Sequence edits to a minibinder against a bacterial SCP2 domain-containing protein

The target is a bacterial SCP2 domain-containing protein.

Target sequence: MAGQAESVKDVFERHMPERLKNKPDVVAKIAAVYQFNISGPTGGQWSVDCTKPGGAVAAGTDAAAKCTVACTDADFLNIVNGKLNAQMAFMAGKLKIQGDMGLAMKLQQILS

Starting binder sequence: NEERELYVRIAREYAREARKQGKFTKRVKREAVKRLKRTAAKDPNMSSDEADELTEEVKEAVQ

The two are predicted to dock like this:
Amino acid sequence: MAGQAESVKDVFERHMPERLKNKPDVVAKIAAVYQFNISGPTGGQWSVDCTKPGGAVAAGTDAAAKCTVACTDADFLNIVNGKLNAQMAFMAGKLKIQGDMGLAMKLQQILS
Amino acid sequence: NEERELYVRIAREYAREARKQGKFTKRVKREAVKRLKRTAAKDPNMSSDEADELTEEVKEAVQ
């Protein structure tokens, strides 16, 4: 995300849909569904579906997810805004990954 | 196994960065290995034998 994202909801509901539509080659390379479970007072659940042309982001859960990512709302914003390295956060226990780690590594292409 | 190599690379990068920050105690190393082992055990691209081998490789990588 260029500049500072101010909320988790803005990332998922405004910034990410625009990024996915503008990067169809990245969507095609991923070809999987992510589940994000963001805790904290401004958190929530969103799915990011890269199996569809142009991608799709929806509030809620998607059982088809091959990679589930969980962290606090503050940690998520720090990662997206470049203040916290995602791999360091994972190893430190601030970012939890379940499922395909290769897909988790590709997230950098749609979050930053 | 490509997935196993990915986990080892993540551990090496973490160790490199943690040493630069001076926060890489024995306890921090042990907890990081445990988290990575648990994650790999639930990765569908990892067999149980590969996950066991990974644990030892990661321990060496974070030394």

All structures and binding effects described here are computed predictions, not experimental measurements.

Design 1 changes binder glutamate 3 to tyrosine and aspartate 43 to tyrosine. In predicted binding, the pair makes the binder far inferior to the starting sequence, which remains the current lead. Originally, Glu3 in helix 1 hydrogen bonds to the backbone of target Met101 and Gly102, and the binder loop residue Asp43 bonds to the backbone of Met101. With both tyrosines, no reliable bound arrangement emerges. Bulky rings may fit poorly so close to the target backbone, but the two effects cannot be separated.

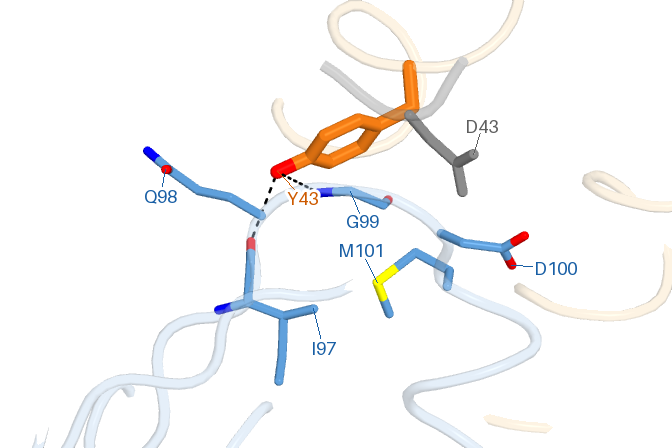
Aspartate 43 to tyrosine beside target Ile97 through Met101, with the old side chain in gray, the new one in orange and target residues in blue. Here and below, any dashes link polar atoms that lie close in one sampled model; some don't hold up in repeat predictions, and the text doesn't count them.

Design 2 changes leucine 36 to isoleucine in binder helix 2. Its predicted affinity comes out ahead of the current lead, and the edit is kept. Leu36 rests against target Met91, whereas Ile36 reaches both Phe90 and Met91, although binder Ile10 loses its contact with Phe90. Branching nearer the backbone probably gives a better fit to this hydrophobic patch without adding volume.

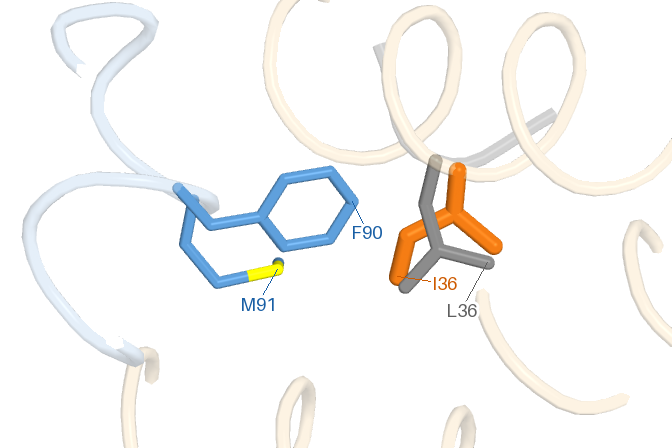
Leucine 36 to isoleucine, with target Phe90 and Met91.

Design 3 changes binder glutamate 13 to aspartate and arginine 35 to valine. Modelled affinity increases relative to the current lead, and both edits carry forward. In helix 2, Arg35 hydrogen bonds to the backbone of target Met91 and Ala92 and lies against Ala92 and Gly93. Val35 instead packs against target Phe90 and Met91, and binder Ile10 regains Phe90. Position 13 in helix 1 stays peripheral, grazing target Met88 before and Gln87 and Met88 after. Nonpolar packing may be worth more here than the arginine's hydrogen bonds, though neither edit is tested alone.

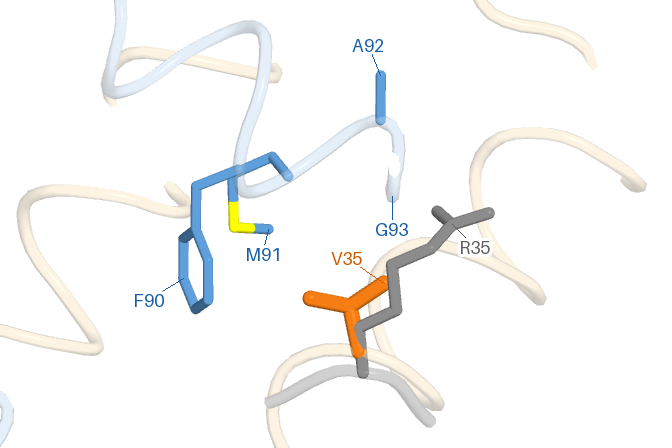
Arginine 35 to valine, with target Phe90, Met91, Ala92 and Gly93.

Design 4 changes alanine 32 to valine and isoleucine 36 to tyrosine, both in binder helix 2. Swapped into the current lead, the edits severely impair predicted binding and are dropped. In the lead, Ala32 only brushes target Met91, while Ile36 sits against Phe90 and Met91. The variant cannot be placed on the target with confidence. Enlarging two residues a helical turn apart plausibly overfills the space around target Met91.

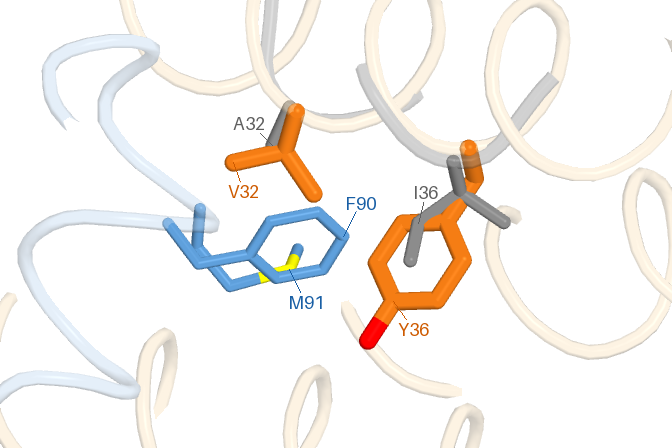
Isoleucine 36 to tyrosine and alanine 32 to valine, overlaid on the earlier design's pose, with target Phe90 and Met91.

Design 5 changes lysine 42 to threonine at the end of binder helix 2. This leaves the modelled hold on the target tighter than that of the current lead, and the variant takes its place. Thr42 keeps the lysine's packing against target Gln98 and adds a hydrogen bond to the backbone of Gly99. Binder Asp43 also comes to rest against Gly99. A short side chain bearing a hydroxyl seems well suited to this target loop, where glycine leaves the backbone accessible.

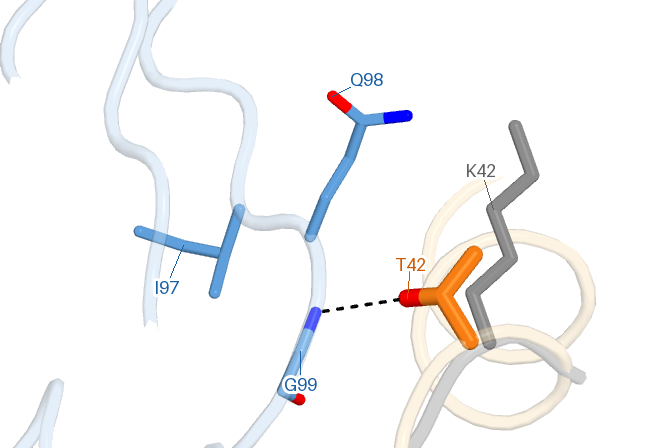
Lysine 42 to threonine, with target Ile97, Gln98 and Gly99.

Design 6 changes binder aspartate 13 to glutamate and aspartate 43 to lysine. In terms of binding, the pair is expected to make the binder far inferior to the current lead, and it is discarded. In the lead, Asp13 skims target Gln87 and Met88, while Asp43 contacts Gly99 and bonds to the Met101 backbone, close to the like charge of target Asp100. Lysine could in principle complement that charge, yet the variant has no dependable binding geometry. Since earlier designs tolerate Glu13, the long lysine is the likelier cause, although it is not isolated.

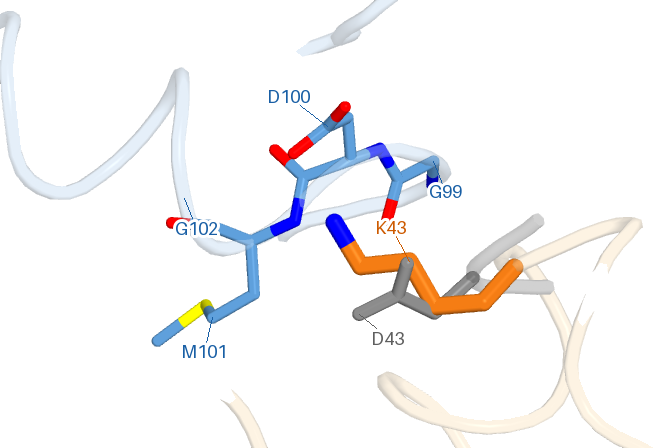
Aspartate 43 to lysine, overlaid on the earlier design's pose, with target Gly99 through Gly102.

Design 7 changes binder isoleucine 36 to methionine. Its computed affinity comes out behind the current lead, so isoleucine stays. Met36 touches the same target residues, Phe90 and Met91, but two of the lead's packing contacts disappear: binder Glu3 with target Met101, and binder Ile10 with target Gln87. As isoleucine also outperforms leucine, its compact, less flexible shape probably matters beyond hydrophobicity alone.

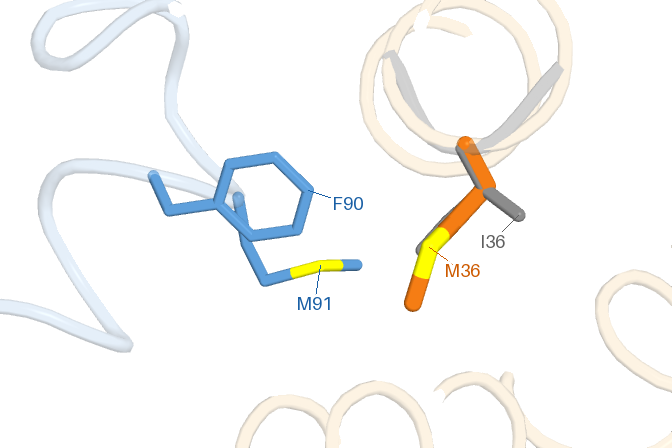
Isoleucine 36 to methionine, with target Phe90 and Met91.

Design 8 changes threonine 39 to valine in binder helix 2. Predicted affinity decreases sharply relative to the current lead, and the edit is rejected. Both residues pack against target Phe90 and Ile97, and the only contact lost is between binder Ile10 and target Gln87, which hardly explains so large a drop. Valine has a methyl in place of the threonine hydroxyl, suggesting that the hydroxyl has a role the contacts do not reveal.

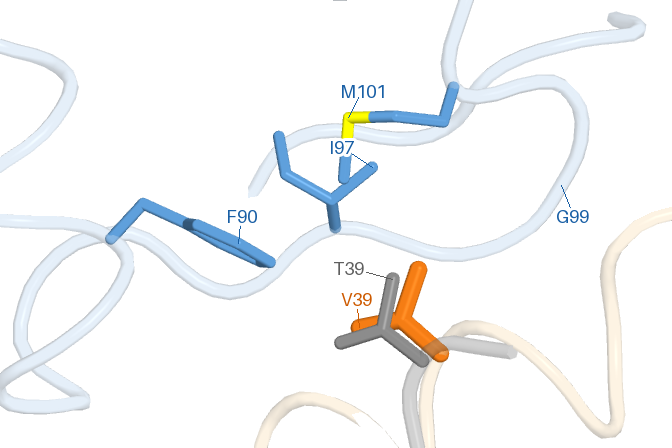
Threonine 39 to valine, with target Phe90, Ile97, Gly99 and Met101.

Design 9 changes binder glutamate 3 to histidine. Introduced into the current lead, the edit does not appreciably alter predicted binding and is not adopted. Glu3 lies against target Met101 and bonds to the backbone of Met101 and Gly102, but it also sits near the negative charge of target Asp100. His3 makes no persistent target contact. Relief from repulsion may roughly offset the lost interactions.

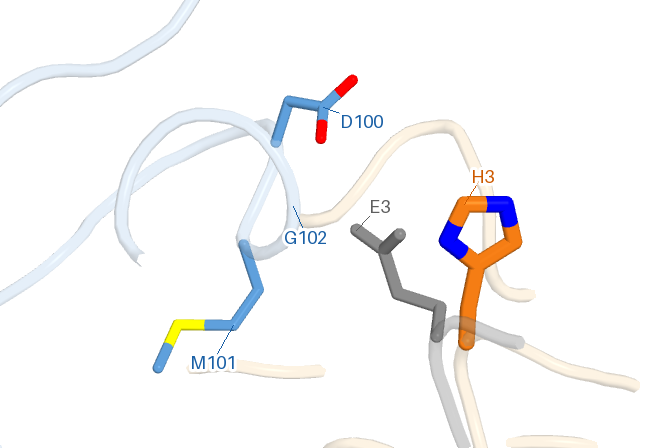
Glutamate 3 to histidine, with target Asp100, Met101 and Gly102.

Design 10 changes alanine 11 to valine in binder helix 1 and alanine 32 to valine in helix 2. The edits leave the predicted hold looser than that of the current lead, and both alanines are retained. Each alanine makes only glancing contact with target Met91. Val11 does the same and Val32 packs against it, while binder Ile10 loses target Gln87. The extra bulk may shift how the helices sit, with either valine potentially responsible.

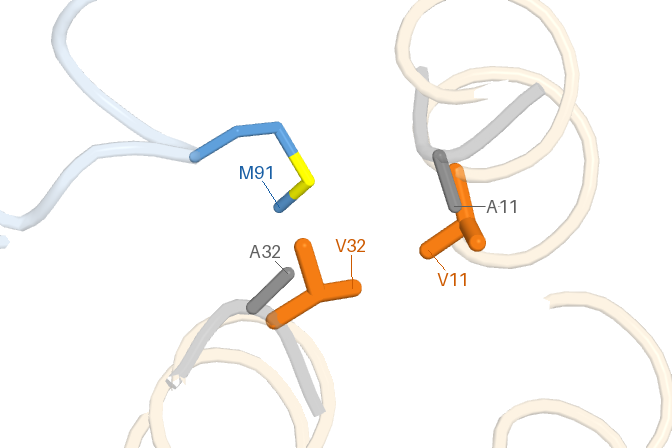
Alanine 32 to valine and alanine 11 to valine, with target Met91.

Design 11 changes tyrosine 7 to isoleucine in binder helix 1. In modelled binding, this puts the binder on par with the current lead, which keeps its tyrosine. Tyr7 contacts target Met101, and Ile7 contacts both Met101 and Met105. Binder Glu3, Ala11 and Tyr14 gain packing against target Gly102, Met91 and Ala92, respectively. However, Glu3 loses its bond to the target Met101 backbone, and binder Ile10 and Glu17 lose target Phe90 and Met88, respectively. The gains and losses appear to cancel.

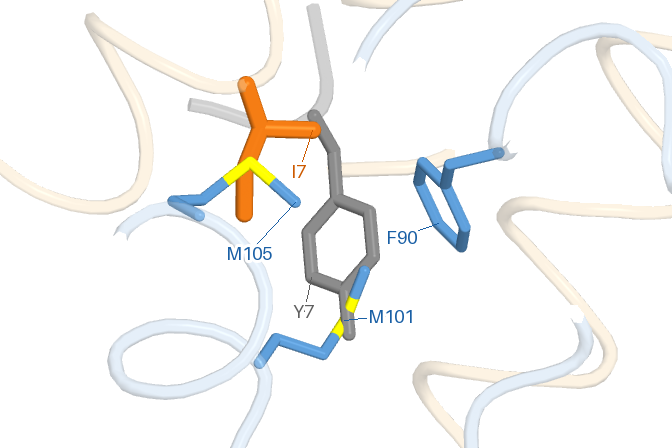
Tyrosine 7 to isoleucine, with target Phe90, Met101 and Met105.

Design 12 changes binder alanine 11 to leucine. Set against the current lead, its predicted affinity comes out far behind, and the edit is dropped. Ala11 lies just within reach of target Met91, whereas leucine yields no credible model of the complex. There is probably room for only a small side chain, a reading consistent with the decline in the design containing Val11.

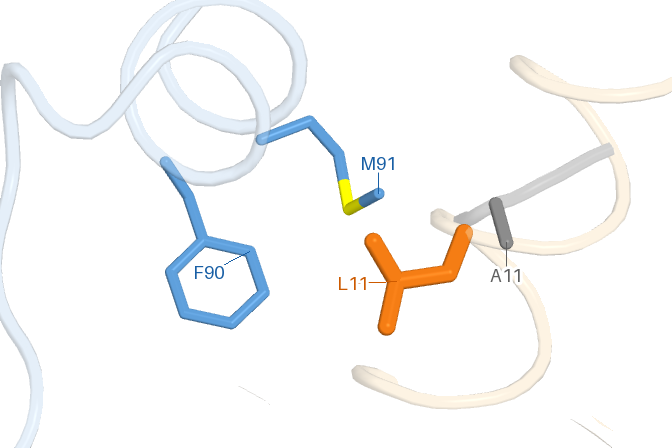
Alanine 11 to leucine, overlaid on the earlier design's pose, with target Phe90 and Met91.

Design 13 changes binder glutamate 3 to glutamine. Computed affinity decreases relative to the current lead, so glutamate stays. The neutral amide replaces the repulsion from target Asp100 with a hydrogen bond and keeps the bond to the Gly102 backbone, but it gives up both bonding and packing with target Met101. Histidine loses those contacts too without a penalty, so the contacts alone do not account for this result.

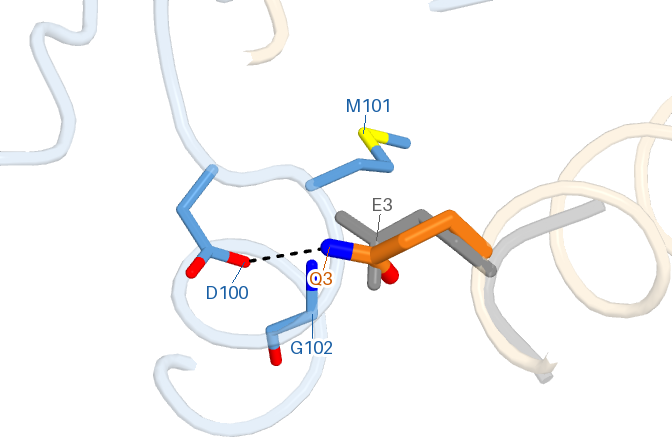
Glutamate 3 to glutamine, with target Asp100, Met101 and Gly102.

Design 14 changes arginine 9 to methionine in binder helix 1. Placed in the current lead, the edit has essentially no effect on predicted binding and is not carried forward. Arg9 grazes target Gln87 and Met105, and Met9 grazes only Met105. The position seems too peripheral for this exchange of charge for hydrophobicity to matter.

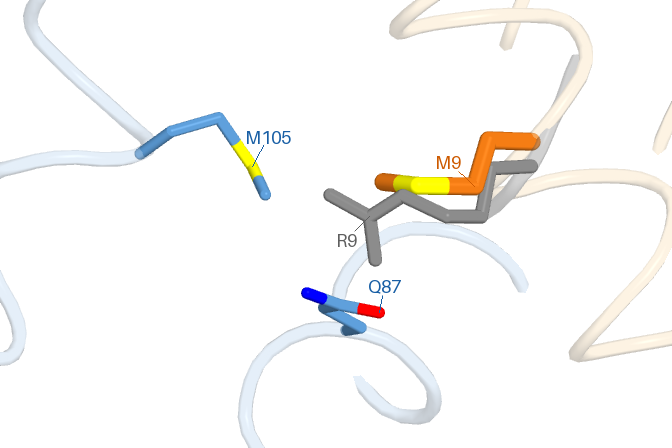
Arginine 9 to methionine, with target Gln87 and Met105.

Design 15 changes glutamate 3 to isoleucine and tyrosine 14 to methionine, both in binder helix 1. They leave the expected hold much looser than that of the current lead, and neither is kept. In the lead, Glu3 bonds to the target backbone at Met101 and Gly102, and Tyr14 lies across target Met88 and Met91. How the variant would dock is uncertain. Isoleucine has no side chain hydrogen bonds to offer and methionine lacks the broad ring, so either edit could contribute.

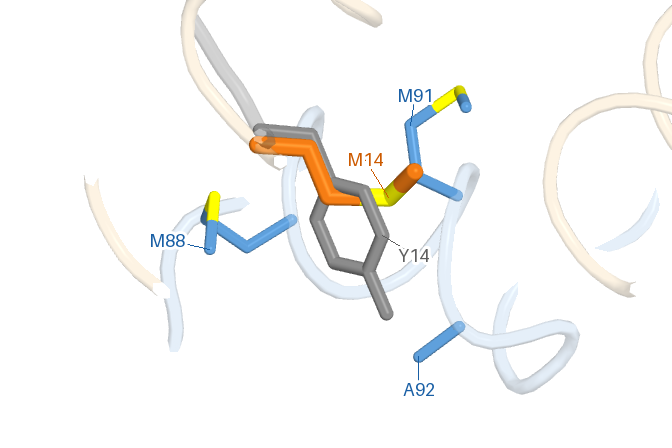
Tyrosine 14 to methionine, overlaid on the earlier design's pose, with target Met88, Met91 and Ala92.

Design 16 changes binder tyrosine 14 to isoleucine. In predicted binding, this makes the binder far inferior to the current lead, and tyrosine is retained. The single edit removes the ring that covers target Met88 and Met91 and is enough to leave the complex without a well-defined arrangement. Aromatic rings interact favorably with methionine, and the shorter isoleucine probably cannot supply the same reach or flat surface.

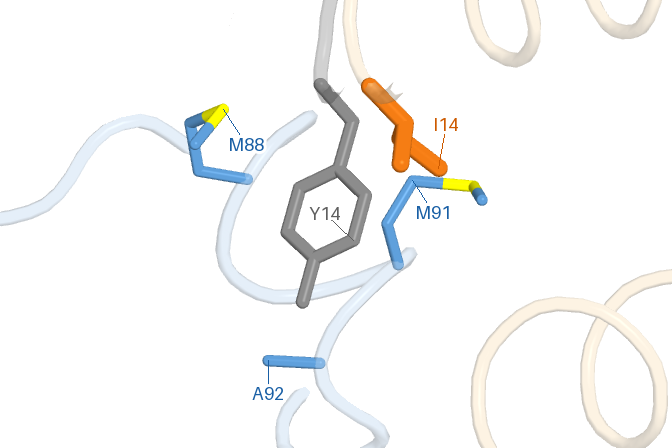
Tyrosine 14 to isoleucine, overlaid on the earlier design's pose, with target Met88, Met91 and Ala92.

Design 17 changes binder glutamate 3 to leucine and alanine 32 to leucine. Its modelled affinity comes out far behind the current lead, and both edits are discarded. Leu3 still touches target Met101 but lacks the glutamate's hydrogen bonds, and Leu32 presses against target Met91, which alanine only brushes. Binder Ala11 and Tyr14 gain target Met91 and Ala92, respectively, while binder Ile36 loses Phe90. Crowding near Met91, a nonpolar residue beside target Asp100, or both may outweigh the added packing.

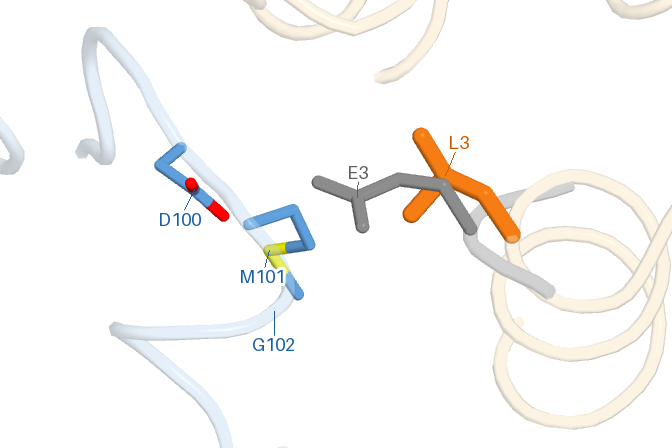
Glutamate 3 to leucine, with target Asp100, Met101 and Gly102.

Design 18 changes lysine 20 to arginine in binder helix 1 and valine 62 to isoleucine in helix 3. Predicted affinity increases relative to the current lead, and both edits are kept. Neither position has a lasting target contact before or after. Elsewhere, binder Ala11 gains packing against target Met91, binder Ile36 loses target Phe90, and binder Asp43 loses its bond to the target Met101 backbone. These shifts do not explain the gain, which may reflect an indirect effect of either edit on the binder's fold.

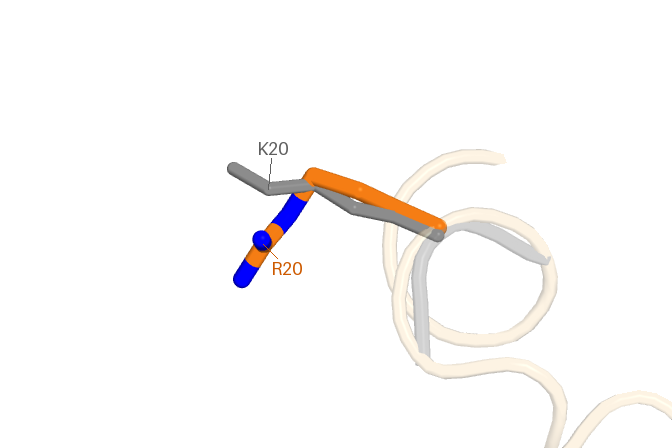
Lysine 20 to arginine, with no target residue near enough to be drawn.

Design 18 is the best overall, with a confidently modelled interface and predicted binding far better than that of the starting sequence. It carries glutamate 13 to aspartate, lysine 20 to arginine, arginine 35 to valine, leucine 36 to isoleucine, lysine 42 to threonine and valine 62 to isoleucine.

Final binder sequence: NEERELYVRIARDYAREARRQGKFTKRVKREAVKVIKRTAATDPNMSSDEADELTEEVKEAIQ

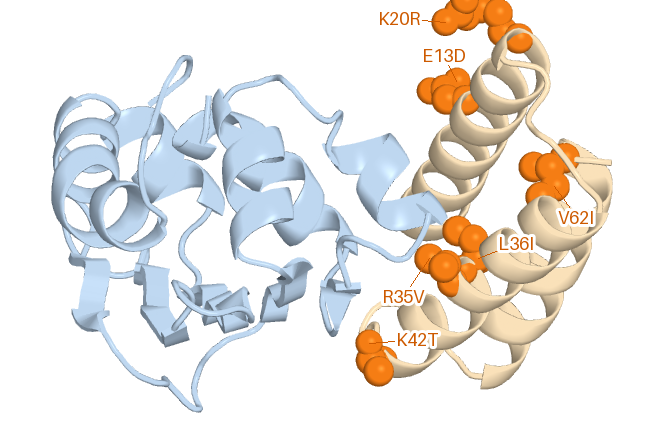
The final complex, with the target in pale blue, the binder in pale orange and side chains that differ from the start as orange spheres.

The predictions favor a binder that closely fits the hydrophobic surface formed by target Met88, Phe90, Met91, Met101 and Met105. Binder helix 1 covers it with Leu6, Ile10, tyrosine or isoleucine at position 7, and the aromatic ring of Tyr14. Helix 2 contributes compact branched residues: isoleucine at 36, threonine rather than valine at 39, and valine at 35, the last supported only as part of a pair. Along the target loop at Gly99 and Asp100 and the adjoining backbone, the favored binder residues are polar, with Thr42, Asn45 and Glu3 supplying hydrogen bonds and Asp43 lying alongside. Histidine is tolerated at position 3.

The predictions argue against enlarging binder Ala11, removing the ring at 14 or placing methionine at 36. Larger residues at 32, tyrosine at 36, hydrophobic residues at 3 and replacements for Asp43 also fare poorly, though only paired edits test them. Neither adding contacts nor removing a like charge near target Asp100 is enough in itself to improve predicted binding.